# Mutations in a minibinder against a DUF4240 domain-containing protein

The binder covers a largely helical surface of a DUF4240 domain-containing protein from a Gammaproteobacteria bacterium. Helices and the N-terminal loop supply aromatic and aliphatic side chains, alongside a cluster of acidic residues. All structures and outcomes here are computed, and none comes from an experiment.

Target sequence: MKEFIIDTCKWYLDEEMDDASKLDAIENFKSRYEPLLGFLFESELYKHGLPKSFEDWQSLEIKLSDFTEEGLELVMHCHDQWLDSVEKGVSPKNIKLWERELYKIRQDPNESLIQSLN

Starting minibinder, 72 residues: MTELEKDLRYGKFLIRFVLRQTVPKKPIIHLLKYIESLDENALELYKEALEEAEDEKIKKIIRKYIKKAKKQ

Predicted structure:
């Protein structure tokens, strides 16, 4: 089975971009997604600790198999709403949407499975 | 949920995720290669991606993958 991989270095090393723009794109990805991945790791939804340096971020590979099924369902459920808010100026460090929606899933696991199937 | 249903559901999410990245060109190429590996669902997902994309450079890339899939 083939696997989708988010490869932060290869994704943003576009020959059409100058070096400063490539670094900005990687830094933007990190600033947006580091708080989310940290929350998912602390909640036992993302299976790995986060890189501790920008250099290590450049070599990070994020795979679907790095998430639990519950983690994938949460992300698929909330990502667009969360990103909409970030694009409107809410700090990516504000993880209240993720906390609220995870709490709902963990209070009623049968309803979460039904929502996942629908 | 069958493996094929998961592939389609995850593929649709991944399309939206990738297209919302600040610099989506390299991510979309990686995604389209992944979709290619999904065989029978690939053409449906490519068409979904073409519908969702707004940037003409991105649409051109997706159209190349659609043409390849129809070539047989």
């Amino acid at each position: 089975m083939k696997e989708f991989i988010i490869d932060t270095c290869k994704w943003y090393l576009d020959e059409e971009m100058d070096d400063a723009s490539k670094l900005d794109a990687i830094e933007n990805f990190k600033s947006r997604y580091e708080p989310l991945l940290g929350f998912l790791f602390e909640s036992e939804l993302y299976k790995h600790g986060l890189p501790k340096s920008f250099e290590d971020w450049q070599s990070l590979e994020i795979k679907l198999s790095d998430f639990t099924e519950e983690g994938l369902e949460l992300v698929m459920h909330c990502h667009d709403q969360w990103l909409d808010s970030v694009e409107k100026g809410v700090s990516p460090k504000n993880i209240k949407l993720w906390e609220r929606e995870l709490y709902k899933i963990r209070q009623d696991p049968n309803e979460s499975l039904i929502q996942s199937l629908n | 949920m069958t493996e094929l249903e998961k592939d389609l559901r995850y593929g649709k999410f991944l399309i939206r995720f990738v297209l919302r990245q600040t610099v989506p060109k390299k991510p979309i190429i990686h995604l389209l290669k992944y979709i290619e590996s999904l065989d029978e669902n690939a053409l449906e997902l490519y068409k979904e991606a073409l519908e969702e994309a707004e940037d003409e450079k991105i649409k051109k890339i997706i159209r190349k993958y659609i043409k390849k899939a129809k070539k047989q």

On binder helix 1, Tyr10, Phe13, Leu14, Phe17 and Val18 cover nonpolar target residues, while Lys6, Arg9, Arg16 and Arg20 form salt bridges. Helix 2 rests against the target's N-terminal segment. Each step mutates the current lead, initially this design.

## 1. R9M+R20V+S37F

R9M+R20V+S37F is predicted to bind much worse, and the variant cannot be placed reliably. Nonpolar side chains cannot replace the salt bridges from binder Arg9 to target Glu73 and from Arg20 to target Asp80, Asp84 and Glu87. This is a plausible cause, although S37F, at the edge of the interface, may contribute.

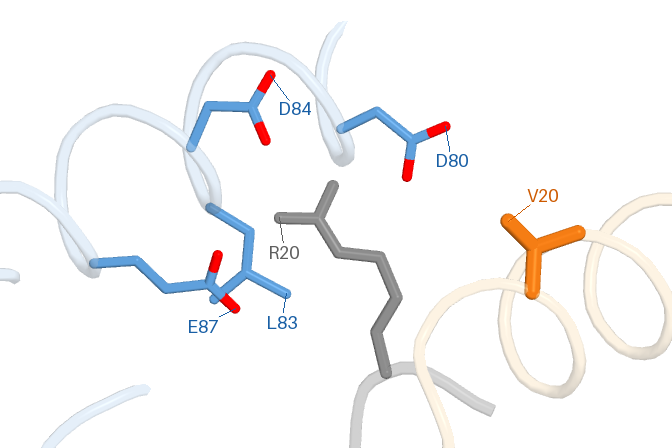
R20V is overlaid on the earlier pose, with the old side chain gray, the new one orange and target Asp80, Leu83, Asp84 and Glu87 blue. Throughout, dashed lines are the polar contacts of just the one model drawn; the discussion ignores those that don't recur across predictions.

## 2. E3I+Q21R+K26L

With E3I+Q21R+K26L, predicted affinity falls sharply. On helix 1, Arg21 trades the glutamine's hydrogen bond to target Tyr33 for polar contacts with Asp7 and Tyr12, while binder Phe17 leaves target Trp11 and Tyr33. The peripheral Ile3 and Leu26 make no lasting contact. The new bonds apparently fail to offset the lost aromatic packing.

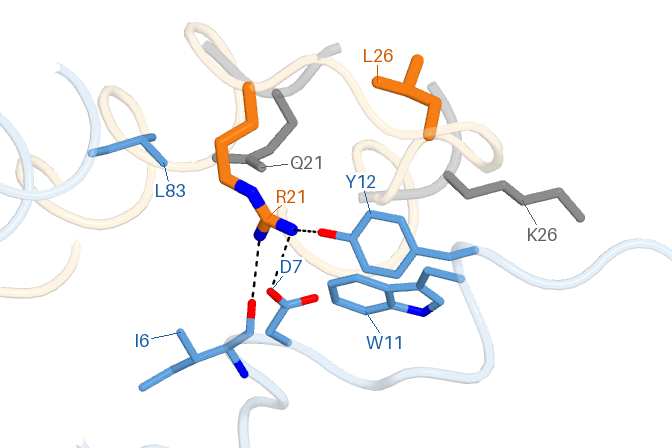
Q21R+K26L is shown with target Asp7, Trp11 and Tyr12, the old binder overlaid on the new pose.

## 3. R9K

R9K leaves predicted affinity about the same and is not kept. Lysine preserves the salt bridge to target Glu73 and touches Met76, but drops the hydrogen bond to the Ser116 backbone. Binder Lys6 also loses target Glu69. Either positive side chain seems adequate here.

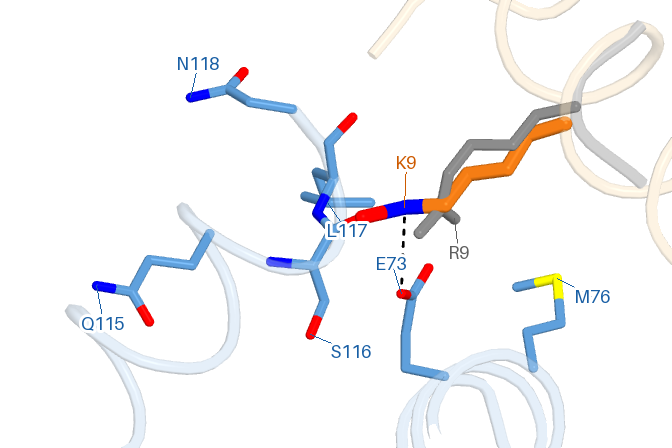
R9K is shown with target Glu73, Met76 and Ser116.

## 4. Q21Y

The Q21Y variant is expected to be a much weaker binder. Tyrosine lies against target Phe29 and Tyr33 but lacks the glutamine's hydrogen bond. In the adjoining binder loop, Thr22 gains target Trp11 and Val23 loses target Tyr12, suggesting that the bulky ring shifts the end of helix 1.

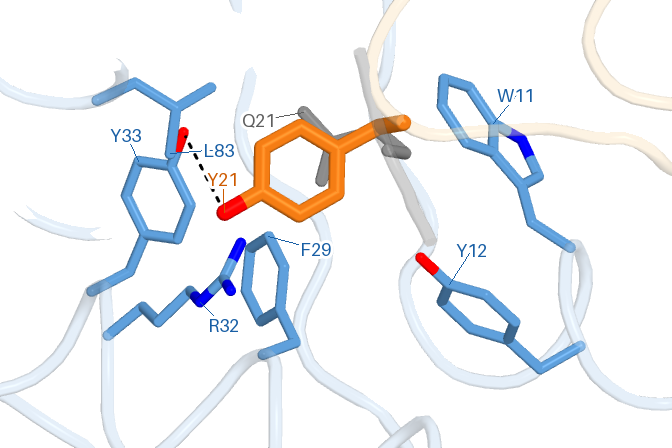
Q21Y appears among target Trp11, Tyr12, Phe29 and Tyr33.

## 5. F17L+R20H+P27Y

The modelled interface deteriorates with F17L+R20H+P27Y. Binder Leu17 keeps target Ile6 and His79 but misses Trp11 and Tyr33, and His20 retains none of the arginine's salt bridges. On helix 2, Tyr27 adds contacts with target Phe4 and the Ile6 backbone, apparently too little to compensate.

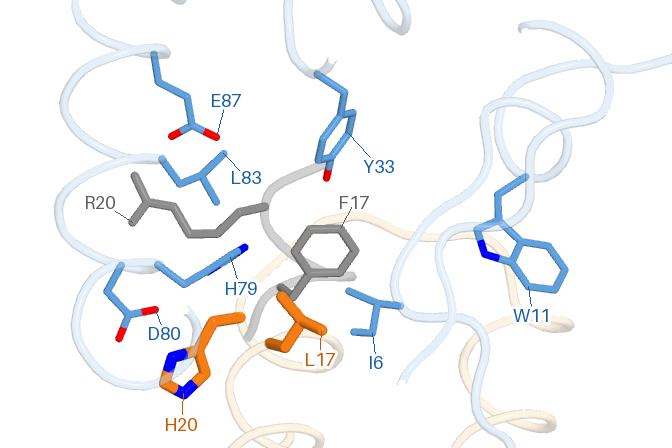
F17L+R20H is shown with target Trp11, Tyr33, His79, Asp80 and Glu87.

## 6. Q21N

Q21N is predicted to bind worse. The shorter amide keeps the hydrogen bond to target Tyr33, rests on that residue and adds a bond to Tyr12. These contacts do not explain the decline.

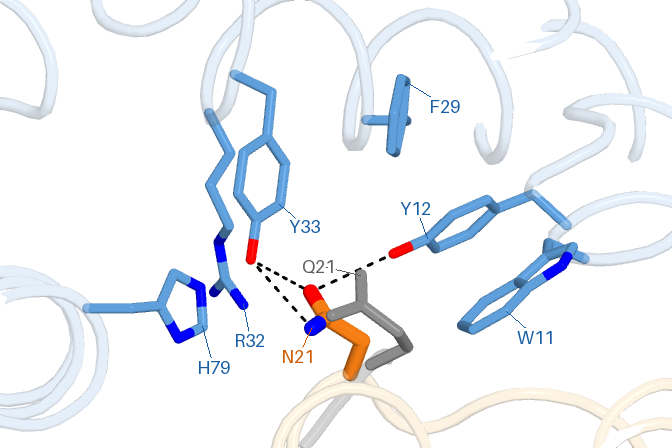
Q21N appears beside target Trp11, Tyr12 and Tyr33.

## 7. R9A+R16K+R20E

Predicted affinity drops steeply with R9A+R16K+R20E, and no dependable binding mode emerges. The original arginines pair with target Glu73, Asp80, Asp84 and Glu87. Binder Ala9 removes a charge, Lys16 keeps one and Glu20 reverses one. Repulsion from the acidic cluster probably contributes.

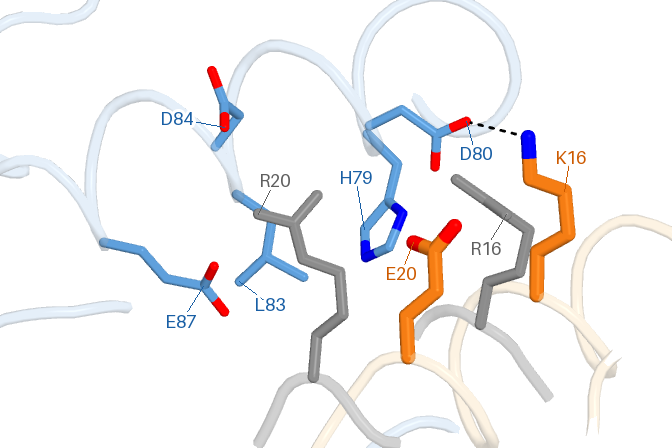
R16K+R20E is shown with target Asp80, Asp84 and Glu87.

## 8. R9K+V23K+P27D

R9K+V23K+P27D yields a much weaker predicted binder. Lys23, in the binder loop, replaces valine's packing on target Tyr12 with a hydrogen bond and pairs with Asp7. Binder Asp27 adds a hydrogen bond to target Trp11, but Phe17 loses both Trp11 and Tyr33. Since R9K alone is neutral, the other mutations are likelier causes, perhaps by disturbing this aromatic patch.

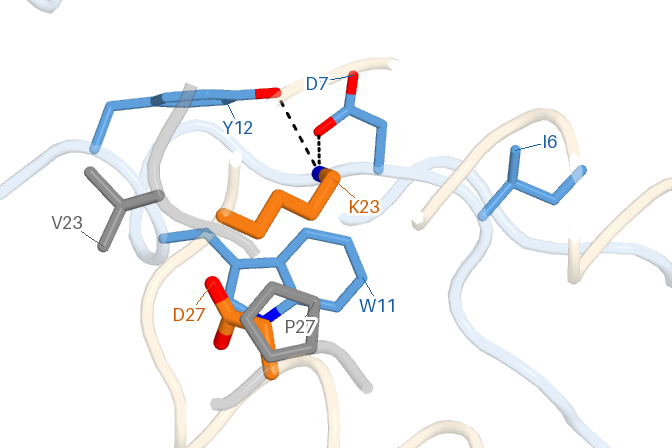
V23K+P27D is shown with target Asp7, Trp11 and Tyr12, the old binder overlaid on the new pose.

## 9. R20Y

R20Y alone makes the modelled interface far poorer. Tyrosine still touches target Leu83 but forfeits the salt bridges to Asp80, Asp84 and Glu87. Binder His30 and Tyr34 also lose contacts near the target's N-terminus. The acidic cluster appears to need arginine's charge and reach.

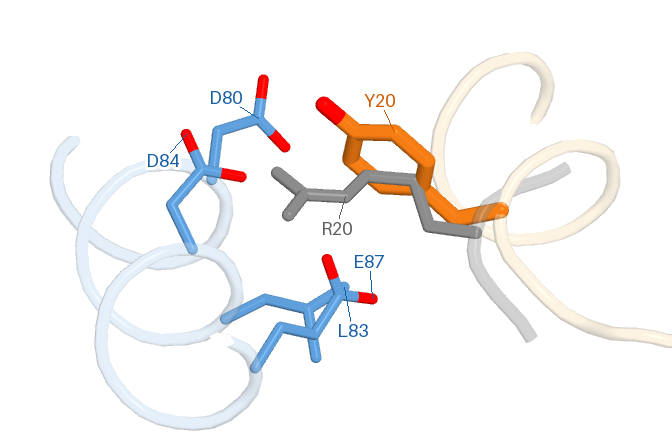
R20Y appears with target Asp80, Leu83, Asp84 and Glu87.

## 10. R16S+R20Q+L31Q

R16S+R20Q+L31Q is expected to bind far more weakly, and its position on the target is uncertain. Both binder arginines facing target Asp80 become neutral, and Leu31, which covers target Phe4 from helix 2, becomes polar. Lost charge pairing and lost packing could both matter.

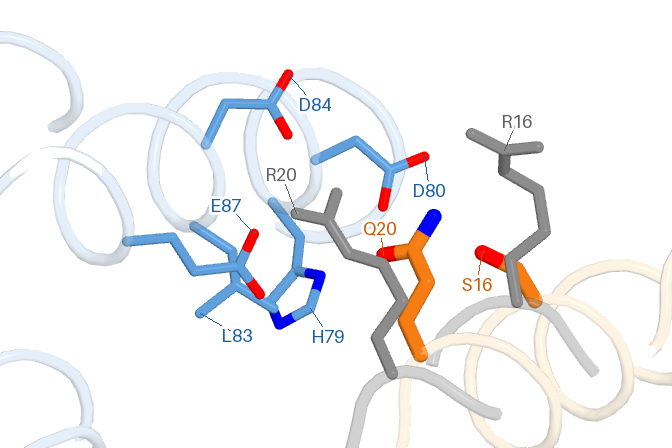
R16S+R20Q is overlaid on the earlier pose beside target Asp80, Asp84 and Glu87.

## 11. Y10V+F13L+P27V

A large fall in predicted affinity follows Y10V+F13L+P27V. Binder Val10 touches target Leu64 instead of Leu72 and Met76, while Leu13 and Val27 keep their predecessors' partners. Binder Phe17 loses target Trp11, and binder Gln21 and His30 lose their original hydrogen bonds. Smaller side chains on helix 1 may seat it differently.

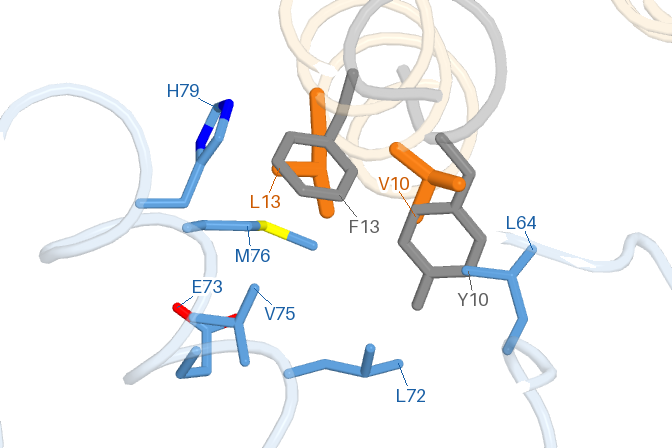
Y10V+F13L is shown with target Leu64, Leu72, Val75, Met76 and His79.

## 12. F13Y

F13Y is predicted to bind much worse. The ring still covers target Val75, Met76 and His79, and gains a hydrogen bond to His79. However, binder Phe17 exchanges target Trp11 and Tyr33 for Leu83. Accommodating the hydroxyl seems to displace this neighbor, one helical turn away.

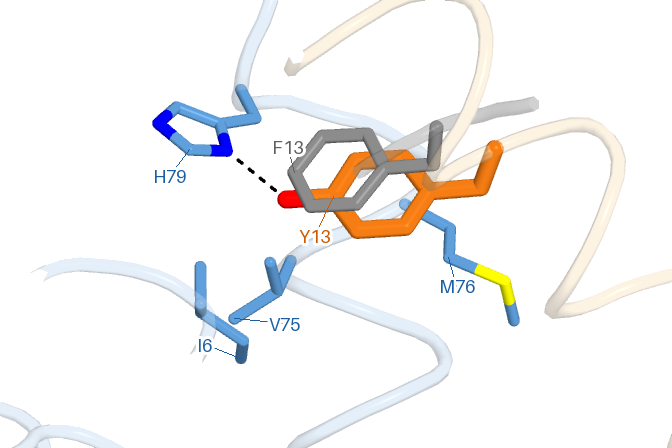
F13Y appears among target Ile6, Val75, Met76 and His79.

## 13. E3D

With E3D, predicted binding is essentially unchanged, and the current lead stays. Early in helix 1, Glu3 only grazes target Met1, and the shorter aspartate has no persistent partner, so little seems to be at stake.

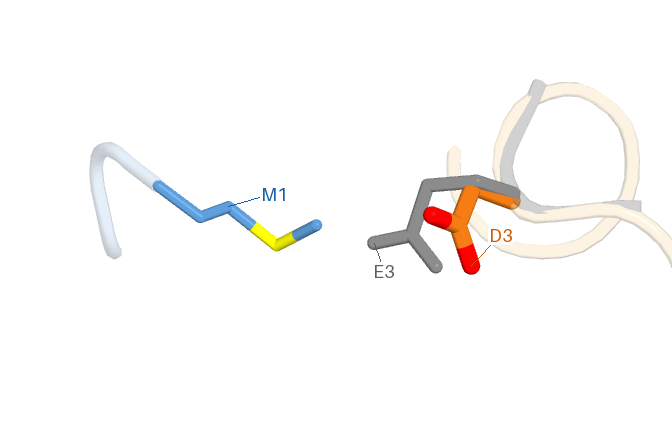
E3D is shown with target Met1.

## 14. R9H+Q21V+P27S

Predicted affinity falls with R9H+Q21V+P27S. Binder His9 touches target Met76 without bridging to Glu73, and Val21 meets target Tyr12 and Tyr33 without a hydrogen bond. Binder Ser27 stays on target Trp11, which Phe17 loses. A new salt bridge from binder Lys26 to target Glu15 apparently cannot cover these losses.

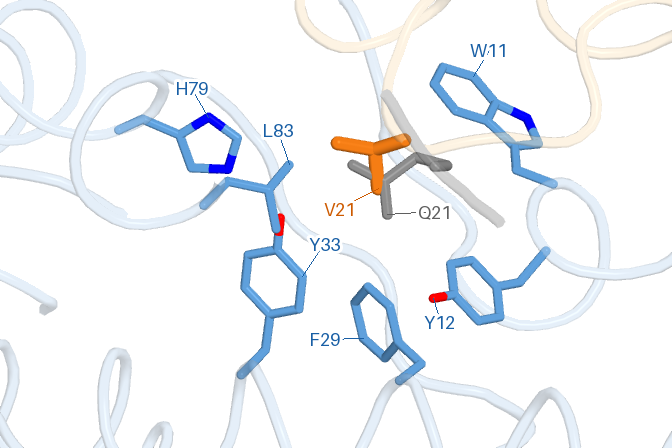
Q21V appears beside target Trp11, Tyr12 and Tyr33.

## 15. Y10E

Y10E is predicted to bind better and becomes the current lead. Where tyrosine covers target Leu72 and Met76, glutamate lies against Leu64 and Leu72, presumably through its methylene groups. Binder Phe13 gains target Leu64 and Pro24 gains target Glu15, while binder Lys6, Phe17 and Val23 each lose a partner. Glu10 forms no salt bridge, so a better seating of helix 1 is a possible reason, though the contacts do not settle it.

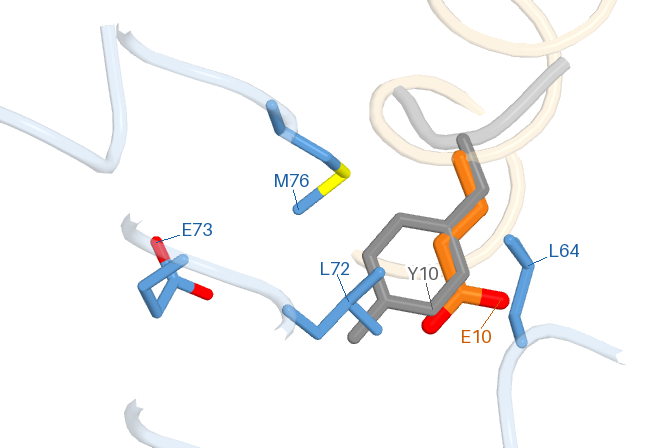
Y10E is shown with target Leu64, Leu72, Glu73 and Met76.

## 16. Q21N+P24Q+E52K

The modelled interface improves with Q21N+P24Q+E52K, and all three join Y10E in the current lead. Binder Gln21, which by now rests on target Trp11, gives way to an asparagine that also touches Thr8 and hydrogen-bonds to Tyr12. Binder Phe17 regains target Trp11, and Thr22 joins it there. Gln24 keeps the loop's contact with target Glu15, while Lys52 on helix 3 has no stable partner. Closer packing around Trp11 may explain the gain, but this step cannot apportion credit.

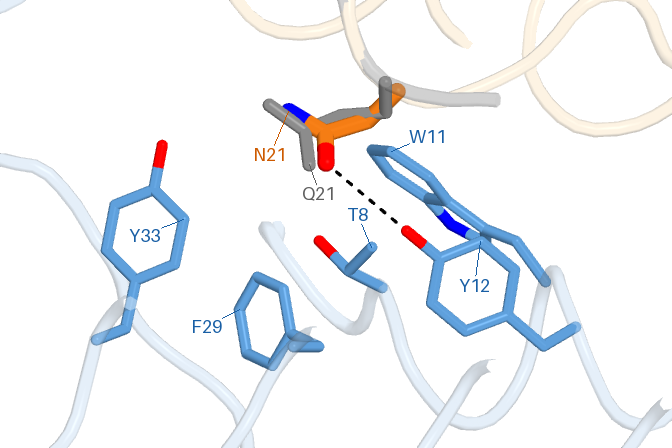
Q21N appears with target Thr8, Trp11 and Tyr12.

## 17. N21Q

The reversion N21Q lowers predicted affinity greatly. The longer glutamine abandons target Thr8, Trp11 and Tyr12 for Arg32 and Leu83, and binder Phe13, Leu14 and Thr22 lose packing contacts. This isolates Asn21 as important in the current lead. Because it is unfavorable in step 6, its value appears to depend on the accompanying mutations.

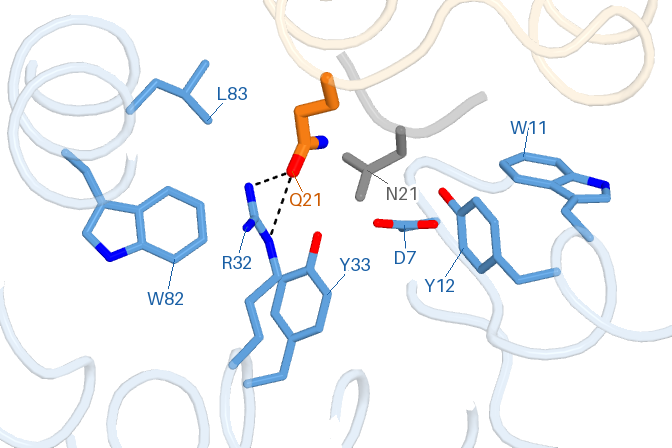
N21Q is shown with target Trp11, Tyr12, Arg32 and Leu83.

## 18. R9Y+E10W+L14I

R9Y+E10W+L14I is expected to be a much weaker binder. Binder Tyr9 exchanges the salt bridge to target Glu73 for packing on Met76 and Ile114. Binder Trp10 reaches target Met1 but leaves Leu64, and Ile14 keeps only target Phe4, losing Ile6 and Leu64. Binder Phe13 also leaves Leu64, so uncovering that residue may add to the cost of the lost charge.

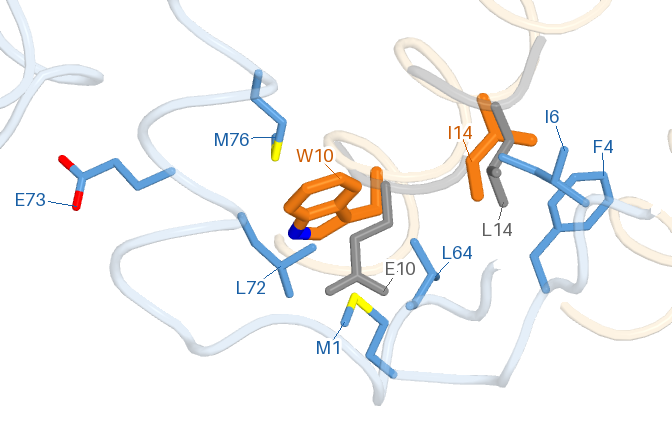
E10W+L14I appears with target Met1, Phe4, Ile6, Leu64 and Met76.

## The final design and what the target favors

The best design carries Y10E+Q21N+P24Q+E52K. It is predicted to bind better than the starting design, and its interface is modelled with confidence.

Final sequence: MTELEKDLREGKFLIRFVLRNTVQKKPIIHLLKYIESLDENALELYKEALEKAEDEKIKKIIRKYIKKAKKQ

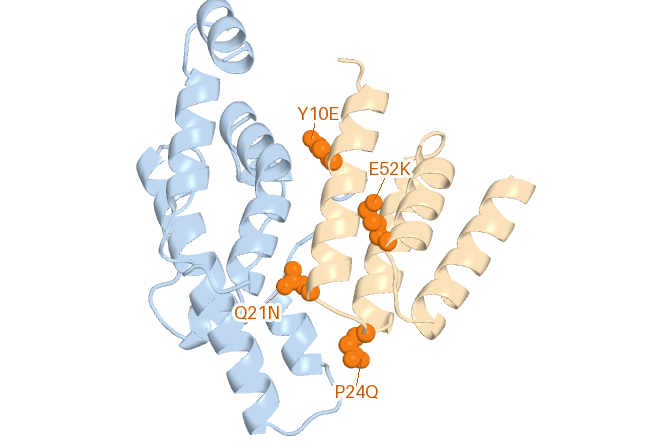
The final complex shows the target in pale blue, the binder in pale orange and the mutated side chains as orange spheres.

The predictions favor an interface carried by binder helix 1, with a nonpolar core flanked by positive charge. Phe13 covers target Leu64, Val75, Met76 and His79, while Phe17 spans target Ile6, Trp11, Tyr33 and His79. Binder Leu14 and Val18 surround target Phe4 together with His30, Leu31 and Tyr34 of helix 2.

Among the charges, Arg20 has the clearest support, facing target Asp80, Asp84 and Glu87. Binder Arg16 shares Asp80, though it is never changed alone. At position 9, either arginine or lysine suits target Glu73. Glutamate is favored over tyrosine at binder position 10. Position 21 prefers an amide, glutamine in the starting design and asparagine in the final one.

The predictions disfavor replacing Arg20, adding a hydroxyl to Phe13 and placing tyrosine at position 21. New hydrogen bonds or salt bridges are a poor trade when they come at the expense of the core's aromatic packing.